The starting design is an 86-residue helical minibinder that rests its fourth and fifth helices, and the loop between them, against a YchJ-like middle NTF2-like domain-containing protein from unclassified Planctomycetota. All structures and binding effects here are computed predictions, not experimental measurements.

Target sequence: MNWPPNEECPCHSGTKYKRCCRPLHRGSAAETPAALMRSRFSAFACGLSRHVMDTTHPDGTAFEADRAAWERSIQTFSDGIEFAGLEILSSDIDGDEGHVSFRAMLLHAGKDASFTEHSRFLKEGGRWLYHSGTIE

Starting binder sequence: SARELARELARDEEVRRIFRKLREKRIASSERERAKRAIAEIVFREFPDPETRGEVAWYLALEELPDMDSAAKVYATIIEKEAEPR

From helix 4, the binder's Trp58 and Leu62 reach a hydrophobic patch around target Phe115. Binder Met68, at the start of helix 5, lies among the target's Phe44, Phe77 and Phe115, and its neighbour Asp69 forms a salt bridge with target Arg40. The rest of helix 5 runs past the target's Ser73 and Thr76.

Each step makes a pair of replacements in the template, meaning the best binder so far, which at first is the starting design.

## Step 1: L62A and E80D

What L62A and E80D produce is essentially unaltered predicted binding, so the template stays. Ala62 gives up the leucine's contact with target Phe115 and only grazes target Ile135. Asp80, though shorter than glutamate, keeps the hydrogen bond to target Thr76. In this pairing, both positions appear to tolerate a smaller side chain.

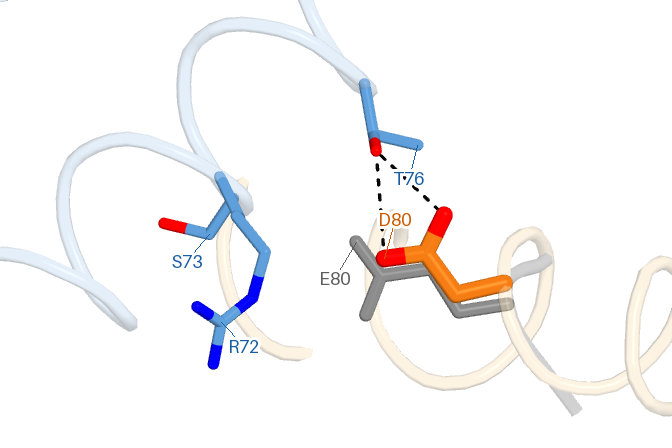
The E80D site, with the old side chain in gray, the new one in orange, and target Arg72, Ser73 and Thr76 in blue. In every panel, a dashed line is a polar contact in that particular model; only those that persist from model to model count as bonds in the text.

## Step 2: L62Q and M68N

With L62Q and M68N, predicted binding goes down sharply, and neither is kept. Gln62 stays against target Phe115 and adds a hydrogen bond to the backbone of target Ala113. Asn68 also touches Phe115 but no longer reaches the target's Phe44 and Phe77. Placing polar amides in an aromatic patch probably costs more in lost hydration than the new bond repays.

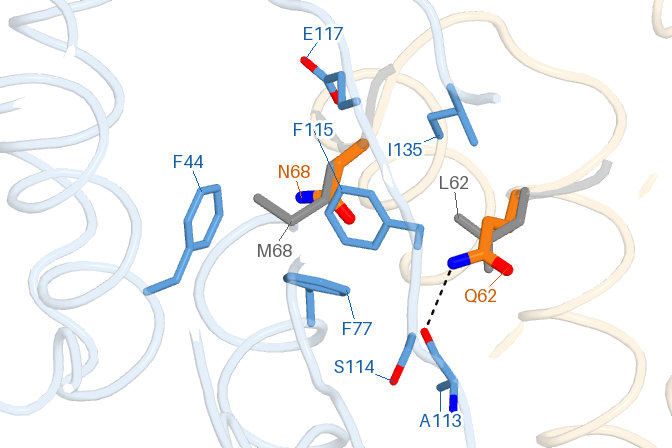
M68N and L62Q beside target Phe44, Phe77, Ala113 and Phe115.

## Step 3: E55D and M68I

Set against the template, E55D with M68I is computed to be far worse and is discarded. Asp55 retains the salt bridge to target Lys111 and gains a hydrogen bond to target His108. Ile68 loses target Phe44, while binder Asp67 loses its hydrogen bonds to the target's Thr61, Tyr130 and Gly133. Isoleucine is hydrophobic, but it branches next to the backbone and may disturb the adjoining loop.

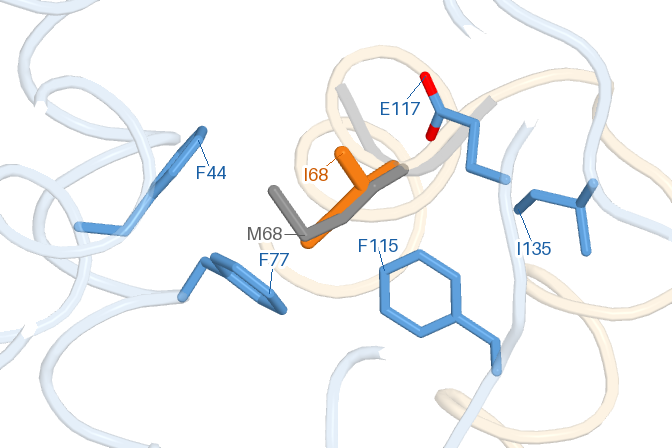
M68I among target Phe44, Phe77 and Phe115.

## Step 4: E51D and E55Q

From what the model says, E51D and E55Q likely have no real effect on binding, and the template is unchanged. Binder position 51 remains at the fringe, near target Ala109. Gln55 gives up the salt bridge with target Lys111 but lies against that residue and His108, which suggests the charge at 55 is dispensable.

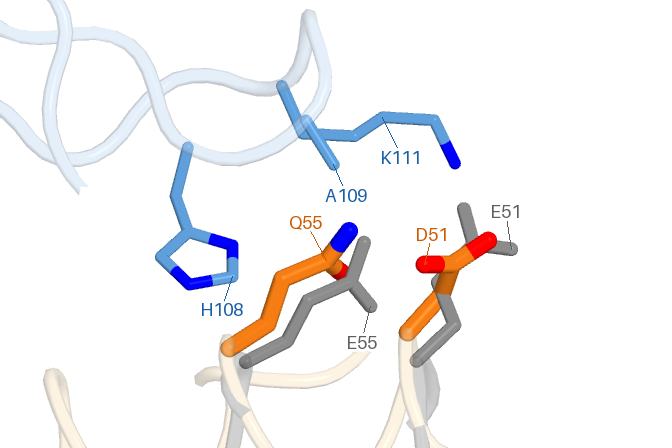
E55Q and E51D near target His108, Ala109 and Lys111.

## Step 5: E51Y and A76V

If E51Y and A76V go ahead, the template is expected to remain the better binder, so both are dropped. Tyr51 settles against target Ala109, and Val76 adds target Phe77 to the alanine's contacts with target Ser73 and Thr76. These added contacts do not explain the decline, although valine generally suits a helix less well than alanine.

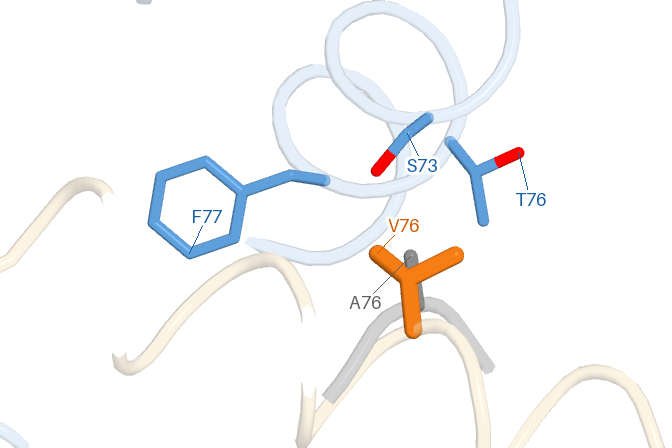
A76V facing target Ser73, Thr76 and Phe77.

## Step 6: E55L and K81Y

Predicted binding with E55L and K81Y improves, and this design becomes the template. Leu55 trades the salt bridge with target Lys111 for nonpolar contact with the target's His108 and Lys111. A histidine ring and a lysine's hydrocarbon stem both offer surfaces that a leucine can cover. Binder position 81 makes no lasting target contact before or after, so Leu55 is the likelier contributor, though it is not tested alone.

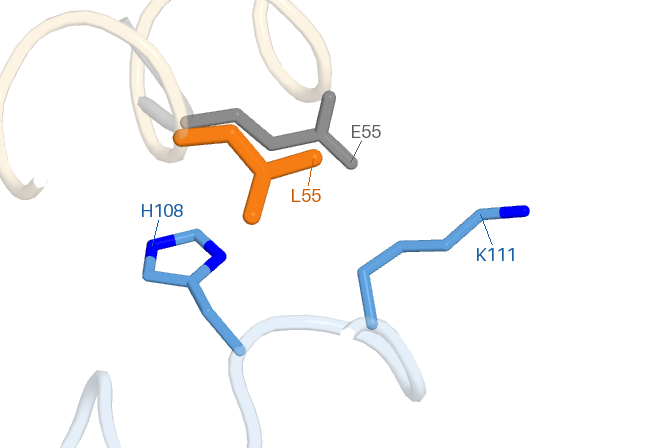
E55L beside target His108 and Lys111.

## Step 7: R32E and M68E

R32E and M68E together produce weaker predicted binding and are not carried forward. Binder Arg32 forms a salt bridge with target Glu64 in the template, whereas Glu32 faces it with a like charge. Glu68 loses target Phe44 and brings another negative charge close to target Glu117. Repulsion at either site could account for the result.

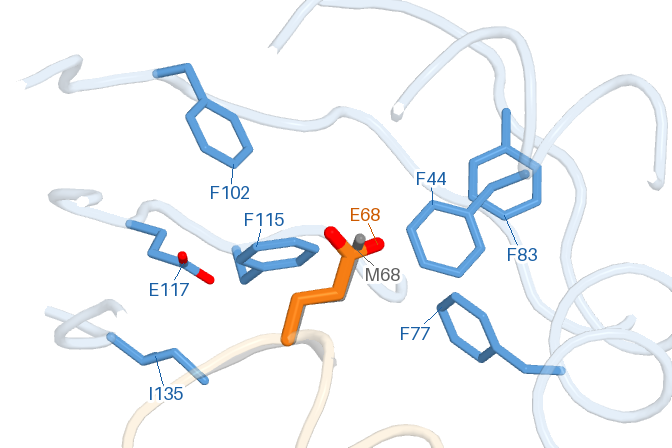
M68E with target Phe44, Phe77, Phe115 and Glu117.

## Step 8: G54D and S70K

For G54D and S70K, modelled binding goes down, so the template stands. Asp54, like the glycine, only brushes target His108. Lys70 makes fuller contact with target Thr61 than serine does, while binder Glu51 slips away from target Ala109. These small shifts offer no clear cause for the loss.

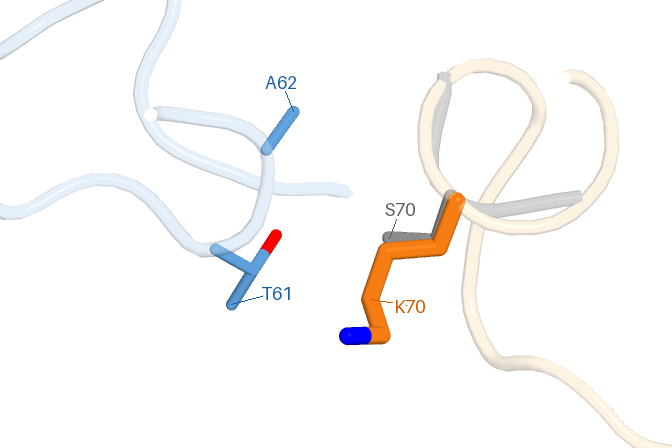
S70K next to target Thr61 and Ala62.

## Step 9: L55F and D69S

Compared with the template, L55F plus D69S comes out worse in the prediction and is set aside. Phe55 keeps the leucine's contacts and adds target Ala109. Ser69 holds target Arg40 by a hydrogen bond in place of a salt bridge, and no longer touches the target's Ala62 and Tyr130. Losing that snug charge pair is the more plausible cause.

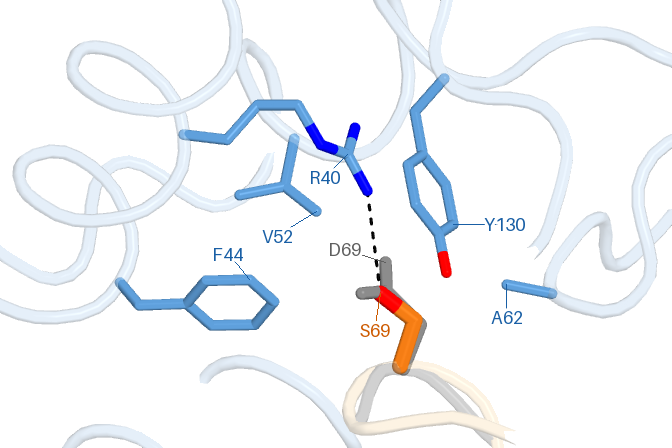
D69S with target Arg40, Ala62 and Tyr130.

## Step 10: L55V and M68S

According to the model, L55V and M68S likely leave binding about where it is, and the template is retained. Val55 covers the same target residues as leucine. Ser68 loses the target's Phe44 and Phe77 but adds a hydrogen bond to its Glu117, and binder Tyr59 gains one to the backbone of target Ser114. These gains may offset the lost hydrophobic contact, so filling the aromatic patch is apparently not the only workable arrangement.

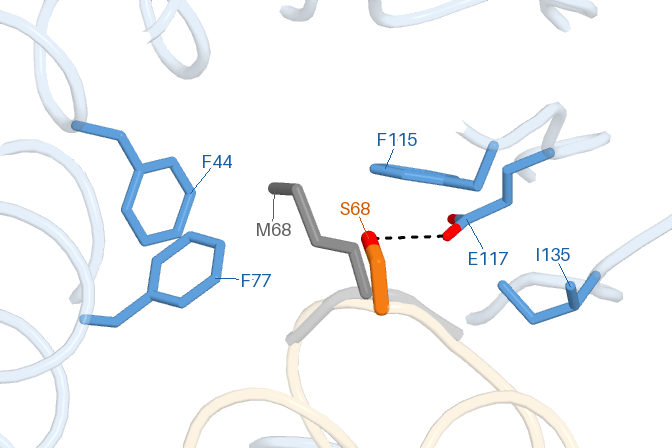
M68S near target Phe44, Phe77, Phe115 and Glu117.

## Step 11: Y59D and D69R

If Y59D and D69R are made, the template is predicted to be by far the better binder, so it stays. Asp59 loses the tyrosine's hydrogen bond to the backbone of target Asp112 and finds no stable partner. Arg69 puts a positive charge beside target Arg40, and binder Asp67 loses its bonds to target Tyr130 and Gly133. Turning attraction into repulsion probably matters, in keeping with step 9, though Asp59 may share the blame.

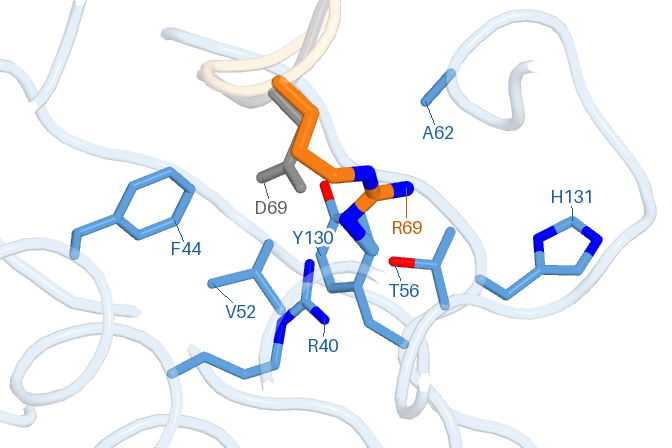
D69R with target Arg40, Phe44, Ala62 and Tyr130.

## Step 12: D67T and Y75F

Computed binding with D67T and Y75F improves, and both enter the template. Thr67 gives up the aspartate's hydrogen bonds to target Tyr130 and Gly133, and rests against the target's Glu117 and Gly133. Phe75 loses a hydrogen bond to target His108, but still touches it and target Phe77, and now reaches target Ile81. Elsewhere, binder Ser29 bonds to target Asp66 and binder Glu51 pairs with target Lys111. Removing a negative charge near Glu117 and extending nonpolar contact could each help, and this step cannot separate them.

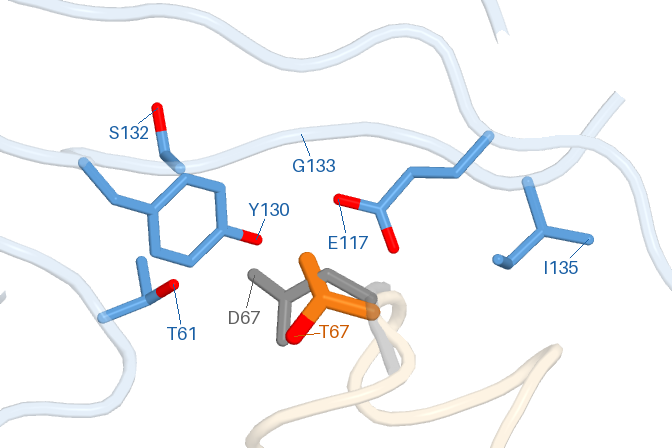
D67T among target Thr61, Glu117, Tyr130 and Gly133.

## Step 13: S70E and E80L

What S70E and E80L yield in the model is weaker binding, and neither is adopted. Glu70 gains a hydrogen bond to target Thr61. Leu80 still touches the target's Arg72 and Thr76, but cannot make the salt bridge and hydrogen bond that glutamate forms with them in this template. This polar edge seems better served by an acid.

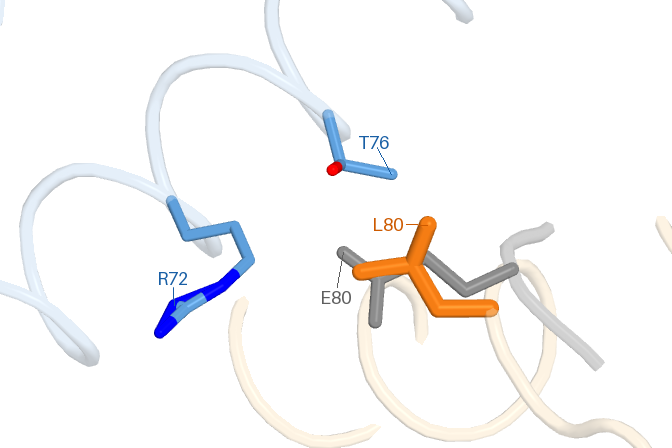
E80L facing target Arg72 and Thr76.

## Step 14: M68W and E80A

With M68W and E80A, predicted binding falls a long way, and the pair is dropped. Trp68 keeps the methionine's aromatic partners and reaches target Phe83 too, but binder Trp58 loses target Leu106, a hint that the bulky ring shifts its surroundings. Ala80 lets go of the target's Arg72 and Thr76. Crowding, the lost polar contacts or both may be responsible.

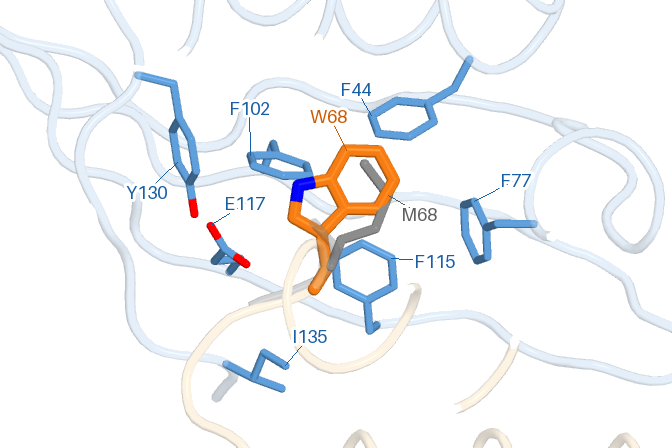
M68W among target Phe44, Phe77 and Phe115.

## Step 15: G54A and S70Q

Against the template, G54A with S70Q is computed to be roughly equivalent, so neither is carried forward. Ala54 rests its methyl group on target His108, and Gln70 hydrogen-bonds to target Thr61. Meanwhile binder Tyr59 exchanges its contacts with target Ala113 and Ser114 for a bond to the backbone of target Asp112. The gains and losses may simply cancel.

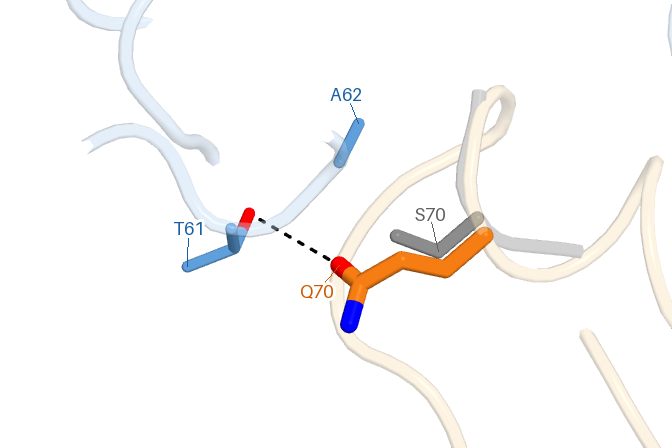
S70Q next to target Thr61 and Ala62.

## Step 16: T67W and M68W

The model indicates that T67W and M68W likely diminish binding greatly, and the template stays. Trp67 leaves the target's Glu117 and Gly133 for its Thr61. Trp68 remains among the target's phenylalanines but loses the backbone hydrogen bond to Glu117, and binder Asp69 loses contact with target Phe44 and Tyr130. Adjacent tryptophans are probably too bulky for this turn to seat properly.

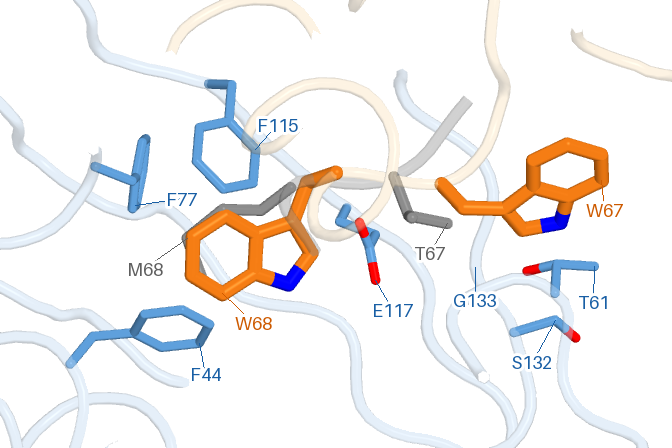
M68W and T67W with target Phe44, Thr61, Phe77, Phe115 and Glu117.

## Step 17: T67D and S70Q

Should T67D and S70Q go ahead, the template is expected to be the better binder, and so it is kept. Asp67 recovers hydrogen bonds to the target's Thr61, Tyr130 and Gly133, and Gln70 also bonds to Thr61. Because S70Q is tolerated in step 15, albeit with another partner, suspicion falls on the aspartate. Its bonds may not repay the cost of holding a negative charge near target Glu117.

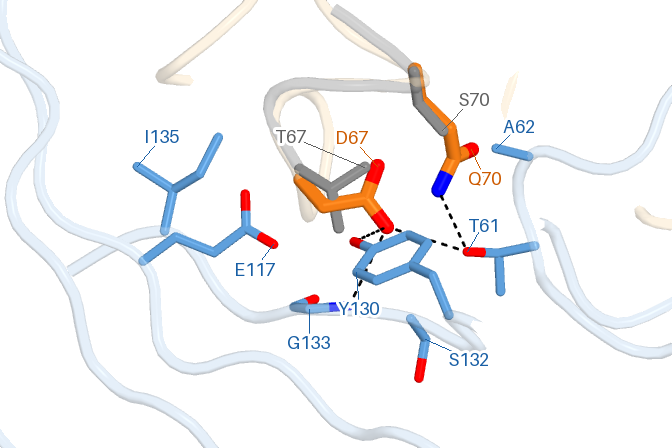
T67D and S70Q with target Thr61, Glu117, Tyr130 and Gly133.

## Step 18: E51W and M68Q

Predicted binding with E51W and M68Q worsens greatly, and both are discarded. Trp51 swaps the salt bridge with target Lys111 for contact with target Ala109. Gln68 is close to methionine in length but loses target Phe44, and binder Trp58 loses target Leu106. As in step 2, an amide seems poorly suited to the aromatic patch, though the broken charge pair may also count.

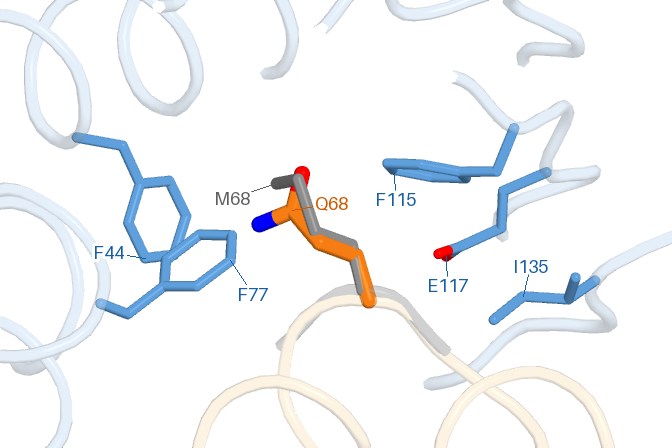
M68Q among target Phe44, Phe77, Phe115 and Glu117.

## Step 19: S29A and L62Y

S29A and L62Y produce much weaker predicted binding and are not kept. Ala29 cannot make the serine's hydrogen bond to target Asp66. Tyr62 touches the target's Phe115 and Ile135 just as leucine does, but binder Tyr59 loses target Ala113 and Ser114. The Ser29 bond and these Tyr59 contacts also disappear in step 15 without harm, so the contacts explain little. A poor fit of the larger ring is one possibility.

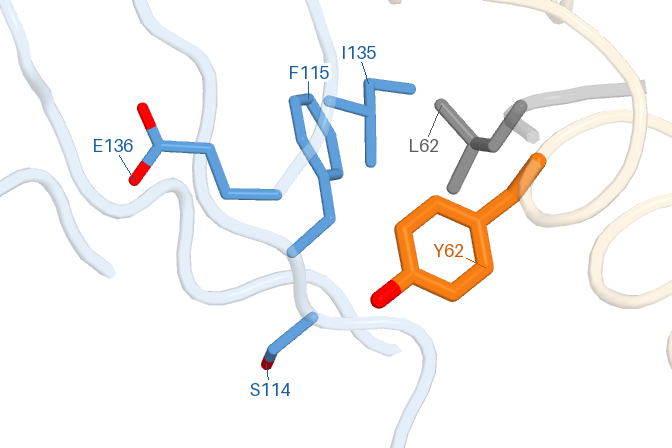
L62Y beside target Ser114, Phe115 and Ile135.

## The resulting design and what the target wants

The best design overall is the template from step 12, which carries E55L, D67T, Y75F and K81Y. It is predicted to bind better than the starting design, and its interface is modelled with confidence.

Final binder sequence: SARELARELARDEEVRRIFRKLREKRIASSERERAKRAIAEIVFREFPDPETRGLVAWYLALEELPTMDSAAKVFATIIEYEAEPR

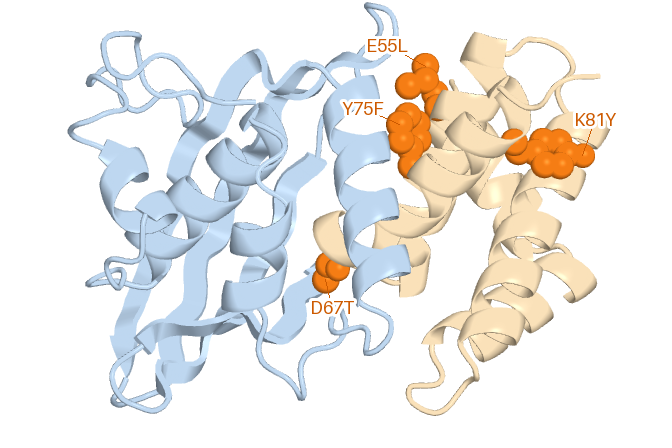
The whole final complex, with the target in pale blue, the binder in pale orange and the side chains that differ from the start as orange spheres.

The predictions favor a hydrophobic centre in which binder Trp58, Leu62, Met68, Ala72 and Phe75 cover the target surface around Phe44, Phe77 and Phe115. The case for Trp58 and Ala72 rests on contacts alone, since neither is varied. Flexible, unbranched methionine suits position 68, and the only alternative that appears in a design matching its template is serine, which bonds to target Glu117. Position 62 seems to accept leucine or the smaller alanine.

Around that centre, the predictions favor an aliphatic residue at binder position 55 against target His108 and Lys111, and a small, neutral threonine at 67. They also favor binder acids facing the target's positive charges: at 69 for Arg40 and, more tentatively, at 80 for Arg72 and 51 for Lys111.

They disfavor tryptophan at binder positions 67 and 68, an amide, glutamate or isoleucine at 68, glutamine or tyrosine at 62, and new like charges beside the target's Arg40, Glu64 or Glu117. Each preference is inferred from paired replacements. Taken together, they suggest that side-chain fit and charge matter more to predicted binding on this surface than simply adding hydrogen bonds or contacts.